Designing an antibody against a DUF2922 protein

A phenylalanine projecting from a helix marked this site, which also took in a strand and a loop. The target was a DUF2922 domain-containing protein from a Bacilli bacterium, possibly a single domain of it.

Target sequence: METIKLQLVFETANGGTYSLYVDNPISAIAEAQTEIMDFANAITDNGVITTKNGKLVALKGVNIISRTVTPVEME

Starting antibody Fv: VH: QVQLVESGGGLVKPGGSLRLSCAASGFTFSDSYMSWVRQAPGKGLEWVGRIKDKANSYTTDYAAPVKGRFTFSRDDSKNTLYLQMSSLKTEDTALYYCTTFNIQVDSDGGEYAYWGQGTLVTVSS VL: DIQMTQSPSSLSASVGDRVTITCRASQSISFFLNWYQQKPGKAPKFLIYAASNLGGGVPSRFRGSGSGTDFTLTISSLQPEDFATYYCQQFFKAPWTFGQGTKVEIK

In silico complex, binder last:
Amino acid sequence: METIKLQLVFETANGGTYSLYVDNPISAIAEAQTEIMDFANAITDNGVITTKNGKLVALKGVNIISRTVTPVEME
Amino acid sequence: QVQLVESGGGLVKPGGSLRLSCAASGFTFSDSYMSWVRQAPGKGLEWVGRIKDKANSYTTDYAAPVKGRFTFSRDDSKNTLYLQMSSLKTEDTALYYCTTFNIQVDSDGGEYAYWGQGTLVTVSS
Amino acid sequence: DIQMTQSPSSLSASVGDRVTITCRASQSISFFLNWYQQKPGKAPKFLIYAASNLGGGVPSRFRGSGSGTDFTLTISSLQPEDFATYYCQQFFKAPWTFGQGTKVEIK
């Protein structure tokens, strides 16, 4: 079974990073640079998140994280 | 420990004025956008408005029912948010919450939005 | 203004039940949706931000999902402390509007 997350890595004002995750992203948002940037800018513009290292100031990176669980058959 | 404590609520006649205060502690108030949210007795939550931080020139946005009658301000040196209400109407009767609305990442790595316990405003003749 | 409509307005459930609450936006709000829990006489408690991210200290039995206009809050196994009113709230465009609430009551 595979799960997919979009990870948005933000720079914080005082030199750290913060990661925001979007579960089961629709493939258009995961592949569309403009839509991802619009989402990231709205996060910073709306002041949604403040960390100990300050506010989110810019999108630093975007990753697709996939996780697969393969059960081992046990008798 | 984060605390938001509202005060200044009370009984007032229609057309009257009232000033609410919200004292904040336990987080960096000056970096936070602040909001007022109200809840009429037995009703749901209604966003009243938001004031941004100094970096965004303390810009305000208000919900339509209160625009022109309510004014937000803040004093970052006192960690205090203010709500000046005027031309009060009976439909303004509600419990008024002060809230960060935005998410604060605490020392435990958890994400929290902080709310006060509210101050009651009753507008009645 | 963006209208947020929750369904159902109330429900009755037993401890251990799986509970699903839906929230519909009048226009696309992408993932810009929060969920709150409120018990009588208490301030709202933050549960979920950006559709699916659990707030600090929120039990893993809570799950948020959806995007665009249709969102769900699921409680996988209802506990006694989960009987409350739940609100969705959009933060896509001011004014930040709330759903009307869903009251979850003990059966």
């Amino acid at each position: 079974m595979e799960t997919i997350k979009l990870q948005l890595v933000f720079e914080t004002a005082n030199g750290g990073t913060y990661s925001l995750y979007v579960d089961n992203p629709i493939s258009a948002i995961a592949e569309a640079q403009t839509e991802i940037m619009d989402f990231a800018n709205a996060i910073t513009d709306n002041g949604v998140i403040t960390t100990k290292n300050g506010k989110l100031v810019a999108l630093k990176g975007v990753n697709i994280i996939s996780r697969t669980v393969t059960p081992v058959e046990m008798e | 420990q984060v605390q938001l404590v509202e005060s200044g609520g009370g009984l007032v006649k229609p057309g009257g004025s009232l000033r609410l205060s919200c004292a904040a502690s336990g987080f960096t108030f000056s970096d936070s956008y602040m909001s007022w949210v109200r809840q009429a007795p037995g009703k749901g939550l209604e966003w009243v408005g938001r004031i941004k931080d100094k970096a965004n020139s303390y810009t305000t946005d208000y919900a339509a029912p209160v625009k022109g009658r309510f004014t937000f301000s803040r004093d970052d040196s006192k960690n205090t948010l203010y709500l000046q209400m005027s031309s009060l109407k009976t439909e303004d009767t509600a419990l008024y919450y002060c809230t960060t609305f935005n998410i604060q990442v605490d020392s435990d790595g958890g994400e929290y939005a902080y709310w006060g316990q509210g101050t009651l405003v009753t507008v009645s003749s | 203004d963006i209208q947020m409509t929750q369904s159902p307005s109330s429900l009755s459930a037993s401890v251990g039940d799986r509970v699903t609450i839906t929230c519909r936006a009048s226009q696309s709000i992408s993932f810009f949706l929060n969920w709150y829990q409120q018990k009588p006489g208490k301030a709202p408690k933050f549960l979920i931000y950006a559709a699916s991210n659990l707030g600090g200290g929120v039990p893993s039995r809570f799950r948020g999902s959806g995007s665009g206009t249709d969102f769900t809050l699921t409680i996988s196994s209802l506990q006694p402390e989960d009987f409350a009113t739940y609100y969705c709230q959009q933060f896509f465009k001011a004014p930040w509007t709330f759903g009307q609430g869903t009251k979850v009551e003990i059966k």

Nothing was measured at the bench; all structures and binding effects were computed. Binder residues are marked HC (heavy chain) or LC (light chain), and unmarked residues belong to the target. Numbering runs sequentially along each chain, not by an antibody scheme. Each mutant was made from the running best, initially the starting design, and compared with it.

1. Swapping LC serine 52 to alanine was predicted to leave a weaker binder. This CDR-L2 serine had rested against the target's Asp23, and the mutant could not be placed reliably. The small hydroxyl may have suited that polar spot better than a bare methyl group.

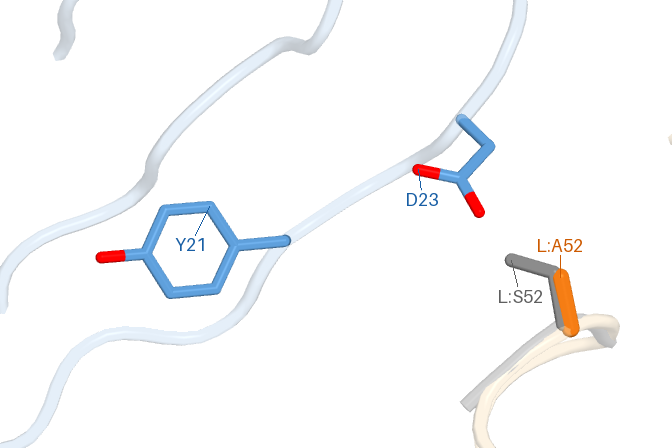
LC serine 52 to alanine near the target's Tyr21 and Asp23, with the old side chain gray, the new one orange and target residues blue. Dashes in these pictures mark polar contacts in a single prediction; some don't hold up in repeat predictions, and the text doesn't count them.

2. Changing HC isoleucine 103 to glutamate yielded a far looser binder in the prediction. In CDR-H3, the isoleucine had lain against the target's Val48 and Ile49 while its backbone hydrogen-bonded to those of Val48 and Thr50. No trustworthy complex emerged for the mutant, plausibly because burying a charge against hydrophobic side chains is costly.

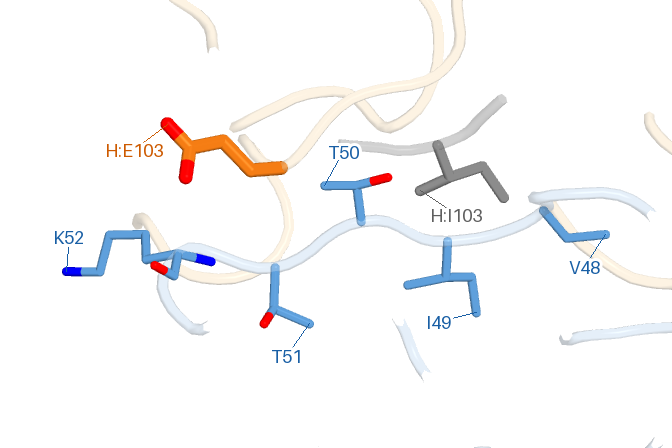
HC isoleucine 103 to glutamate, laid onto the earlier design's pose beside the target's Val48, Ile49 and Thr50.

3. Following HC aspartate 31 to glycine together with LC phenylalanine 31 to valine, the complex showed severely impaired predicted binding. The CDR-H1 aspartate had made a backbone hydrogen bond to the target's Lys55, and the CDR-L1 phenylalanine had covered Val22, Ile29 and Phe39. The mutant's placement was uncertain. Lost hydrophobic coverage was a reasonable suspect, but the changes were not separated.

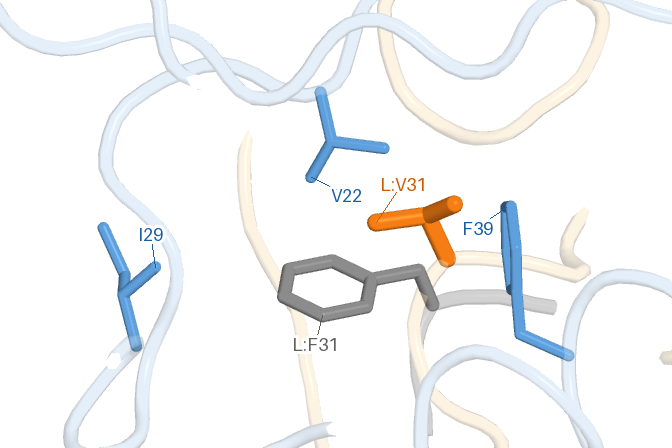
LC phenylalanine 31 to valine, with the target's Val22, Ile29 and Phe39.

4. The HC aspartate 106 to glutamate mutant performed on par with the running best in the model. The CDR-H3 aspartate had only grazed the target's Lys52, whereas the longer glutamate formed a salt bridge with it. Such pairs often gain little because both charges must give up water. The change was not kept.

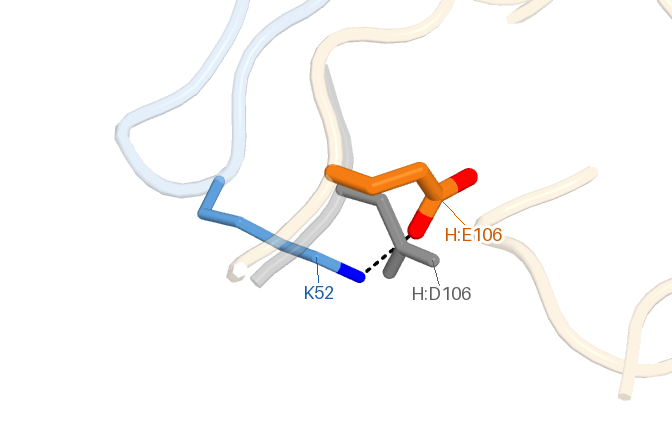
HC aspartate 106 to glutamate beside the target's Lys52.

5. For HC glutamine 104 to glutamate, the predicted call was no real difference. Both side chains merely brushed the target's Thr50. A charge was thus tolerated right next to HC position 103, probably because this side chain was much less engaged. Glutamine stayed.

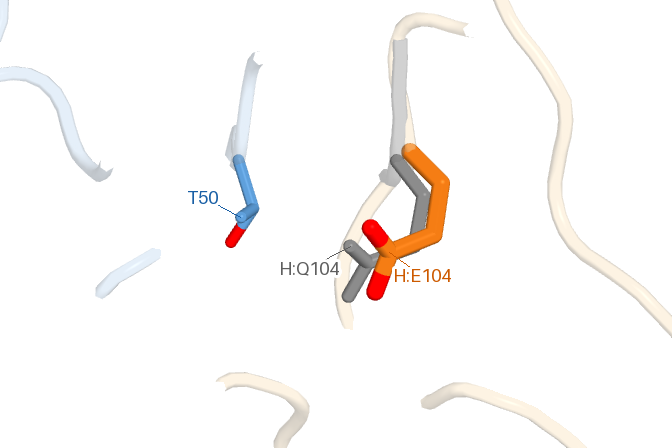
HC glutamine 104 to glutamate near the target's Thr50.

6. The short version for LC phenylalanine 91 to leucine was that predicted binding hardly moved. The CDR-L3 ring had leaned on the target's Val48; with leucine, that contact gave way to a backbone hydrogen bond to Asn46. The loss and gain may have balanced, and phenylalanine remained.

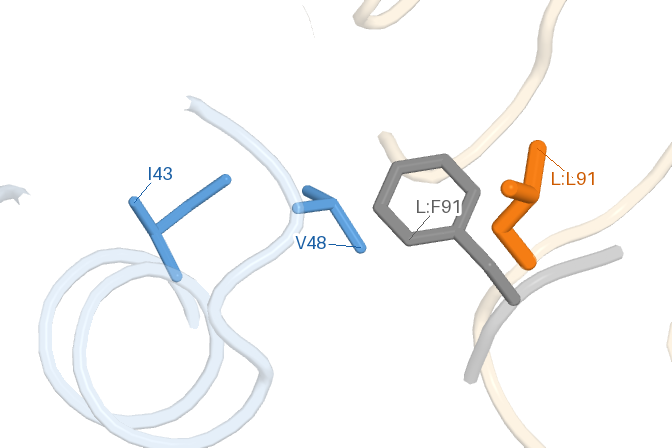
LC phenylalanine 91 to leucine, with the target's Ile43 and Val48.

7. Replacing HC tyrosine 33 with leucine was expected to weaken binding. The CDR-H1 tyrosine had hydrogen-bonded to the backbone of the target's Asp45 and lain over Asn46 and Gly47. The mutant had no dependable binding geometry. A purely hydrophobic side chain may have been a poor match for this polar stretch.

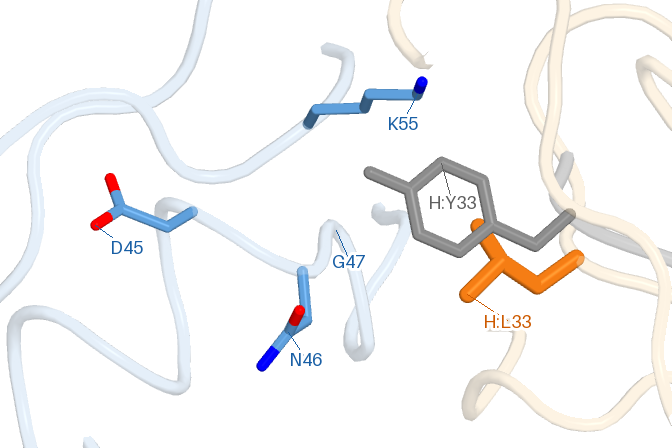
HC tyrosine 33 to leucine, with the target's Asp45, Asn46, Gly47 and Lys55.

8. Changing LC phenylalanine 32 to methionine gave a tighter modelled binder. Old and new CDR-L1 side chains both met the target's Phe39 and Ala42, so the contacts alone did not explain the gain. A slimmer, flexible chain perhaps fitted the helix more easily. This mutant became the running best.

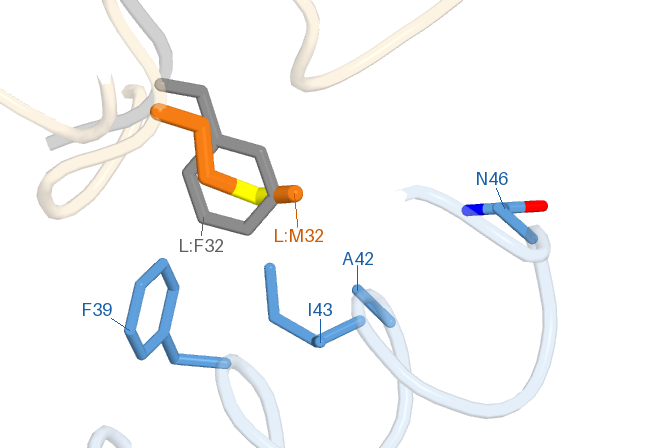
LC phenylalanine 32 to methionine, with the target's Phe39, Ala42, Ile43 and Asn46.

9. After HC isoleucine 103 to leucine and LC serine 52 to leucine, computed binding was impaired. HC Leu103 kept the contact with the target's Ile49 and the backbone bond to Thr50, but lost the bond to Val48. LC Leu52 spread over Tyr21, Val22 and Asp23 but lacked the serine's hydrogen bond to the Asp23 backbone, while LC Asn53 gained contact with Leu20. Either lost bond could have outweighed the added packing.

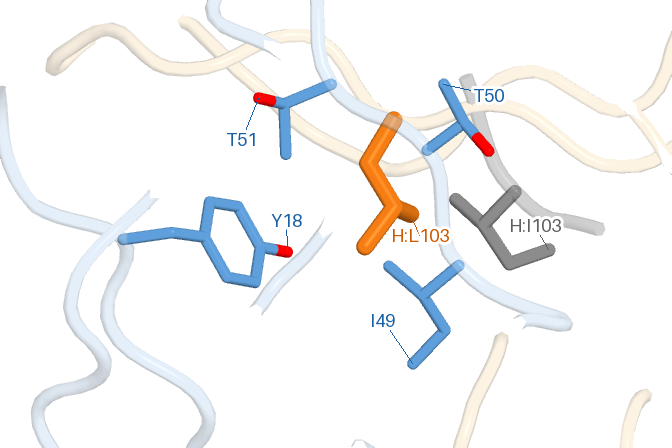
HC isoleucine 103 to leucine, with the old binder laid onto the new pose near the target's Tyr18, Ile49, Thr50 and Thr51.

10. The HC aspartate 31 to isoleucine mutant was predicted to match the running best. A backbone hydrogen bond to the target's Lys55 was exchanged for contact with Thr50. The change was not kept, but this tolerance pointed toward LC Phe31 as the likelier loss in mutant 3, without proving it.

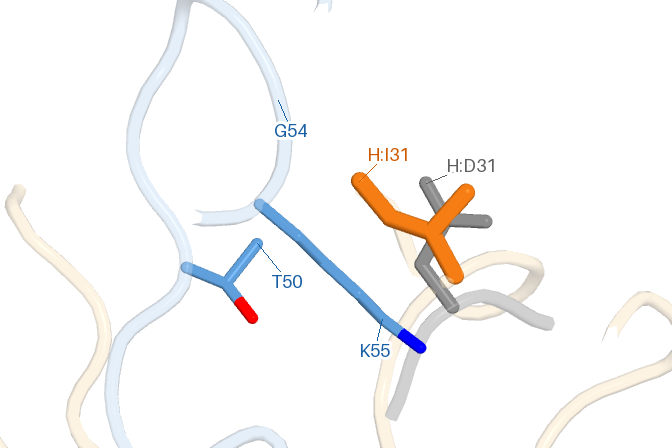
HC aspartate 31 to isoleucine, with the target's Thr50, Gly54 and Lys55.

11. For HC tyrosine 33 to arginine, the computed verdict was much worse. The tyrosine had covered the target's Asn46 and Gly47, and the mutant could not be positioned with confidence. A long, positive side chain near the target's Lys55 may have been repelled.

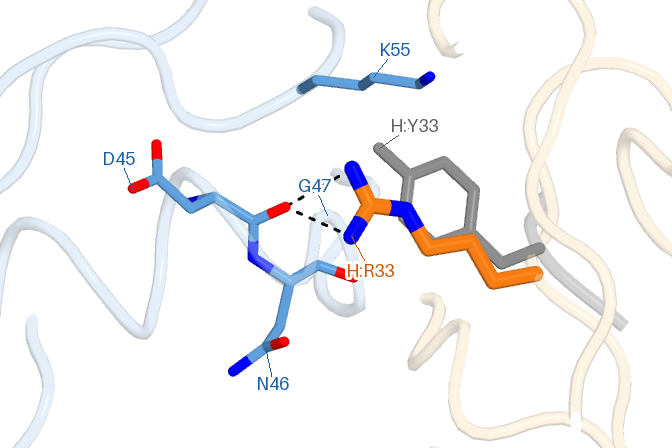
HC tyrosine 33 to arginine, with the target's Asp45, Asn46, Gly47 and Lys55.

12. In short, HC serine 107 to arginine left predicted binding about the same. Neither residue made a lasting contact with the target, so this part of CDR-H3 presumably had room for bulk and charge. Serine was retained.

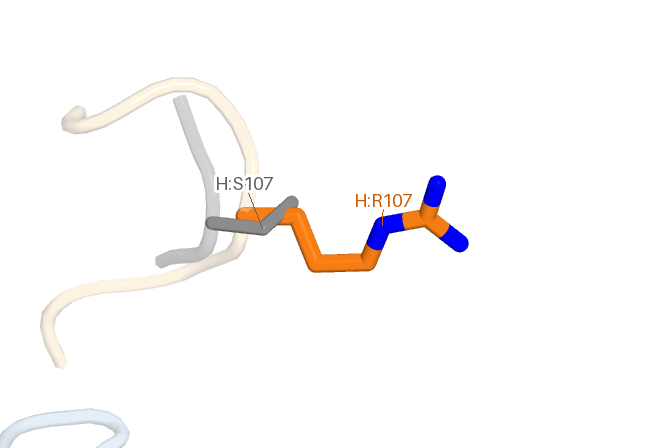
HC serine 107 to arginine, with no target residue close enough to be drawn.

13. Swapping LC methionine 32 to alanine left a stronger predicted binder. Alanine still touched the target's Phe39, though no longer Ala42. Meanwhile LC Phe91 reached Phe39, LC Phe92 reached Asp38, and HC Tyr33 reached Lys55. Removing bulk seemed to let the neighboring rings settle against the helix. This became the running best.

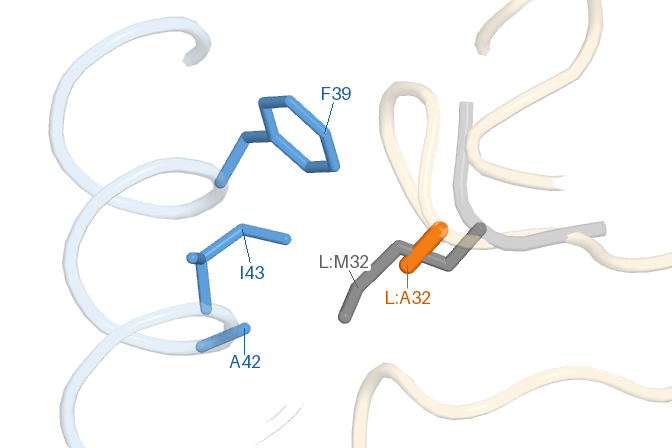
LC methionine 32 to alanine, with the target's Phe39, Ala42 and Ile43.

14. LC alanine 32 to phenylalanine, applied with LC tryptophan 96 to tyrosine, yielded a much looser predicted binder. The restored ring touched the target's Phe39, Ala42 and Ile43, but LC Phe91 lost Phe39, and in CDR-L3 the tyrosine dropped the tryptophan's contact with Asn46. HC Tyr33 lost Lys55 and HC Lys52 lost its bond to the Asp45 backbone, although HC Glu111 gained packing with Tyr18. The result agreed with crowding at LC position 32, but the tryptophan's share was unknown.

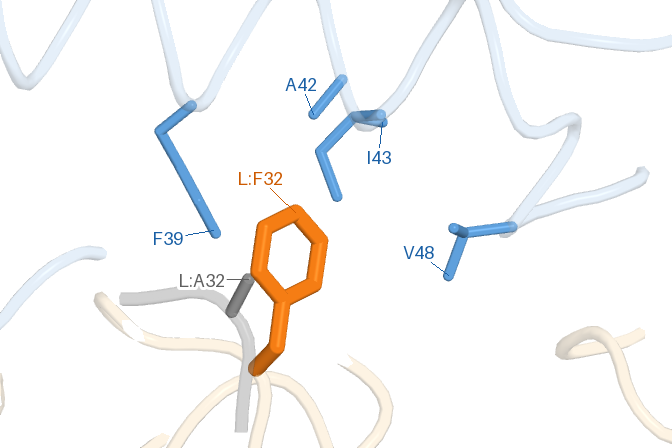
LC alanine 32 to phenylalanine, with the target's Phe39, Ala42, Ile43 and Val48.

15. Following HC asparagine 102 to glycine and HC isoleucine 103 to tryptophan, the modelled complex showed improved binding. Glycine gave up a hydrogen bond to the target's Thr50 and most contact with Val48. Tryptophan kept both backbone bonds and covered Val48 as well as Ile49. HC Arg50 and LC Phe92 gained hydrogen bonds to Asn46, while HC Asp31 and HC Asp53 lost their links to Lys55, and HC Lys52 its link to Asp45. Glycine may have made room for the large ring, but neither change was tested alone. Both were carried forward.

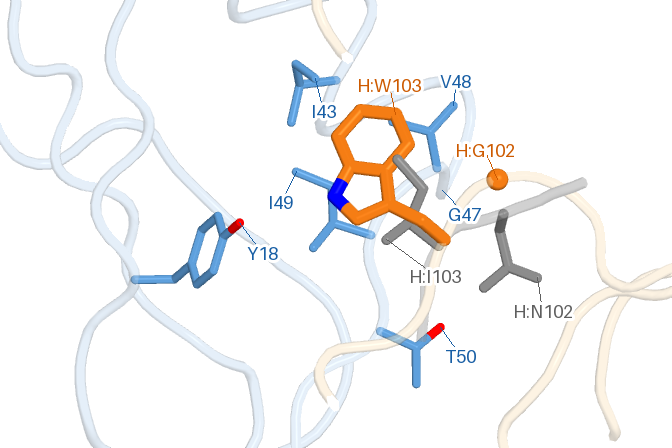
HC isoleucine 103 to tryptophan and HC asparagine 102 to glycine, with target residues including Val48, Ile49 and Thr50.

16. The mutant combining HC aspartate 31 to lysine with HC tyrosine 33 to aspartate was computed to be level with the running best. HC position 31 stayed only loosely near the target's Thr50 and Lys55. HC Asp33 traded the ring's contacts with Gly47 and Lys55 for a salt bridge to Lys55, and HC Asp53 regained its own. Charge pairing may have made up for the ring, as leucine and arginine could not. Neither change was kept.

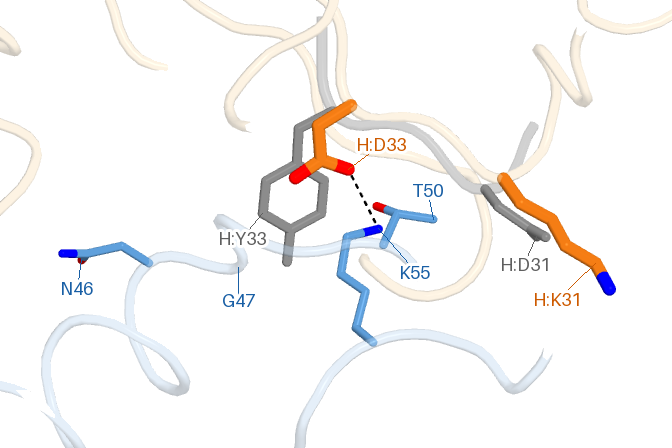
HC tyrosine 33 to aspartate and HC aspartate 31 to lysine, with the target's Asn46, Gly47, Thr50 and Lys55.

17. For LC phenylalanine 91 to tyrosine, the prediction was a draw. Tyrosine kept the contact with the target's Val48 and the backbone bond to Asn46 but lost Phe39 and Ile43. A new backbone hydrogen bond from LC Gly68 to Glu35 perhaps compensated. Phenylalanine stayed.

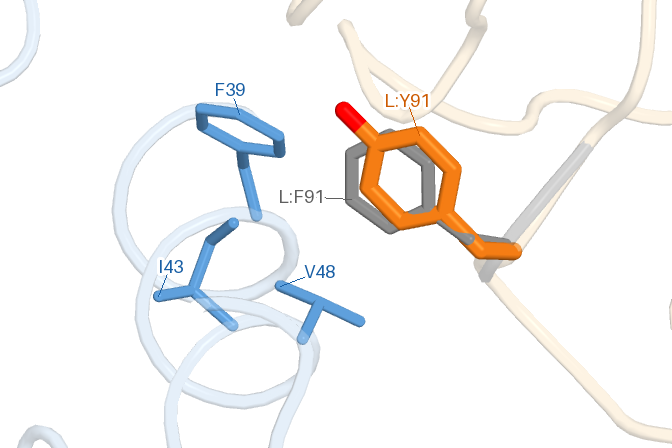
LC phenylalanine 91 to tyrosine, with the target's Phe39, Ile43 and Val48.

18. The short version for LC serine 30 to lysine plus LC tyrosine 49 to leucine was worse predicted binding. The CDR-L1 lysine still touched the target's Phe39 and replaced a hydrogen bond to the Glu35 backbone with salt bridges to Glu35 and Asp38. The framework leucine only skimmed Leu20, where tyrosine had sat firmly. HC Asp31 and HC Asp53 regained Lys55, but HC Trp103 lost Ile49, and HC Arg50 and LC Phe92 lost their bonds to Asn46. The new charge pairs apparently did not repay these losses, though neither change could be blamed alone.

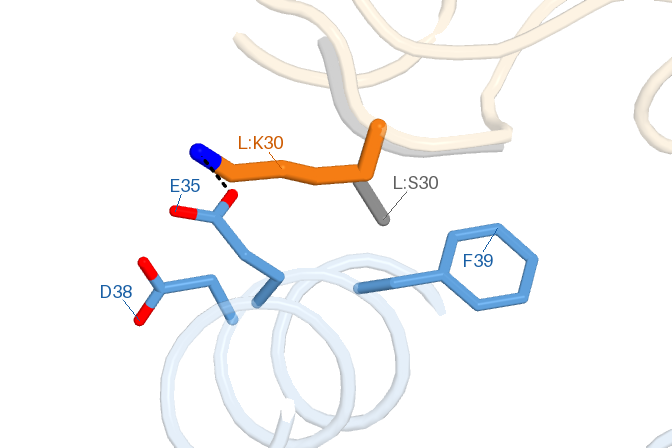
LC serine 30 to lysine, with the target's Glu35, Asp38 and Phe39.

The overall best was mutant 15, which carried LC Ala32, HC Gly102 and HC Trp103. It was predicted to bind far better than the start, with a confidently modelled interface.

Final design: VH: QVQLVESGGGLVKPGGSLRLSCAASGFTFSDSYMSWVRQAPGKGLEWVGRIKDKANSYTTDYAAPVKGRFTFSRDDSKNTLYLQMSSLKTEDTALYYCTTFGWQVDSDGGEYAYWGQGTLVTVSS VL: DIQMTQSPSSLSASVGDRVTITCRASQSISFALNWYQQKPGKAPKFLIYAASNLGGGVPSRFRGSGSGTDFTLTISSLQPEDFATYYCQQFFKAPWTFGQGTKVEIK

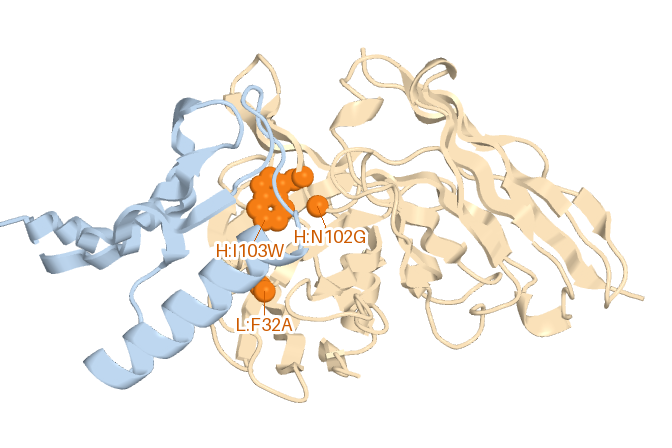
The final complex, with the target pale blue, the binder pale orange and side chains that differ from the start as orange spheres.

The predictions favored a binder that paired its CDR-H3 backbone, at HC positions 103 and 105, with the target's Val48 and Thr50. HC position 103 needed a hydrophobic side chain over Val48 and Ile49, and did best as tryptophan beside HC Gly102. At the helix, they favored a small residue at LC position 32, with LC Phe31 and LC Phe91 around the target's Phe39, although LC position 91 also accepted leucine or tyrosine. Along the strand, the favored design kept LC Tyr49 against Leu20 and serine at LC position 52. HC position 33 suited tyrosine, or possibly an acid facing Lys55. The models argued against an acid at HC position 103, leucine or arginine at HC position 33, and bulk at LC position 32, and no mutant that added salt bridges was predicted to bind better.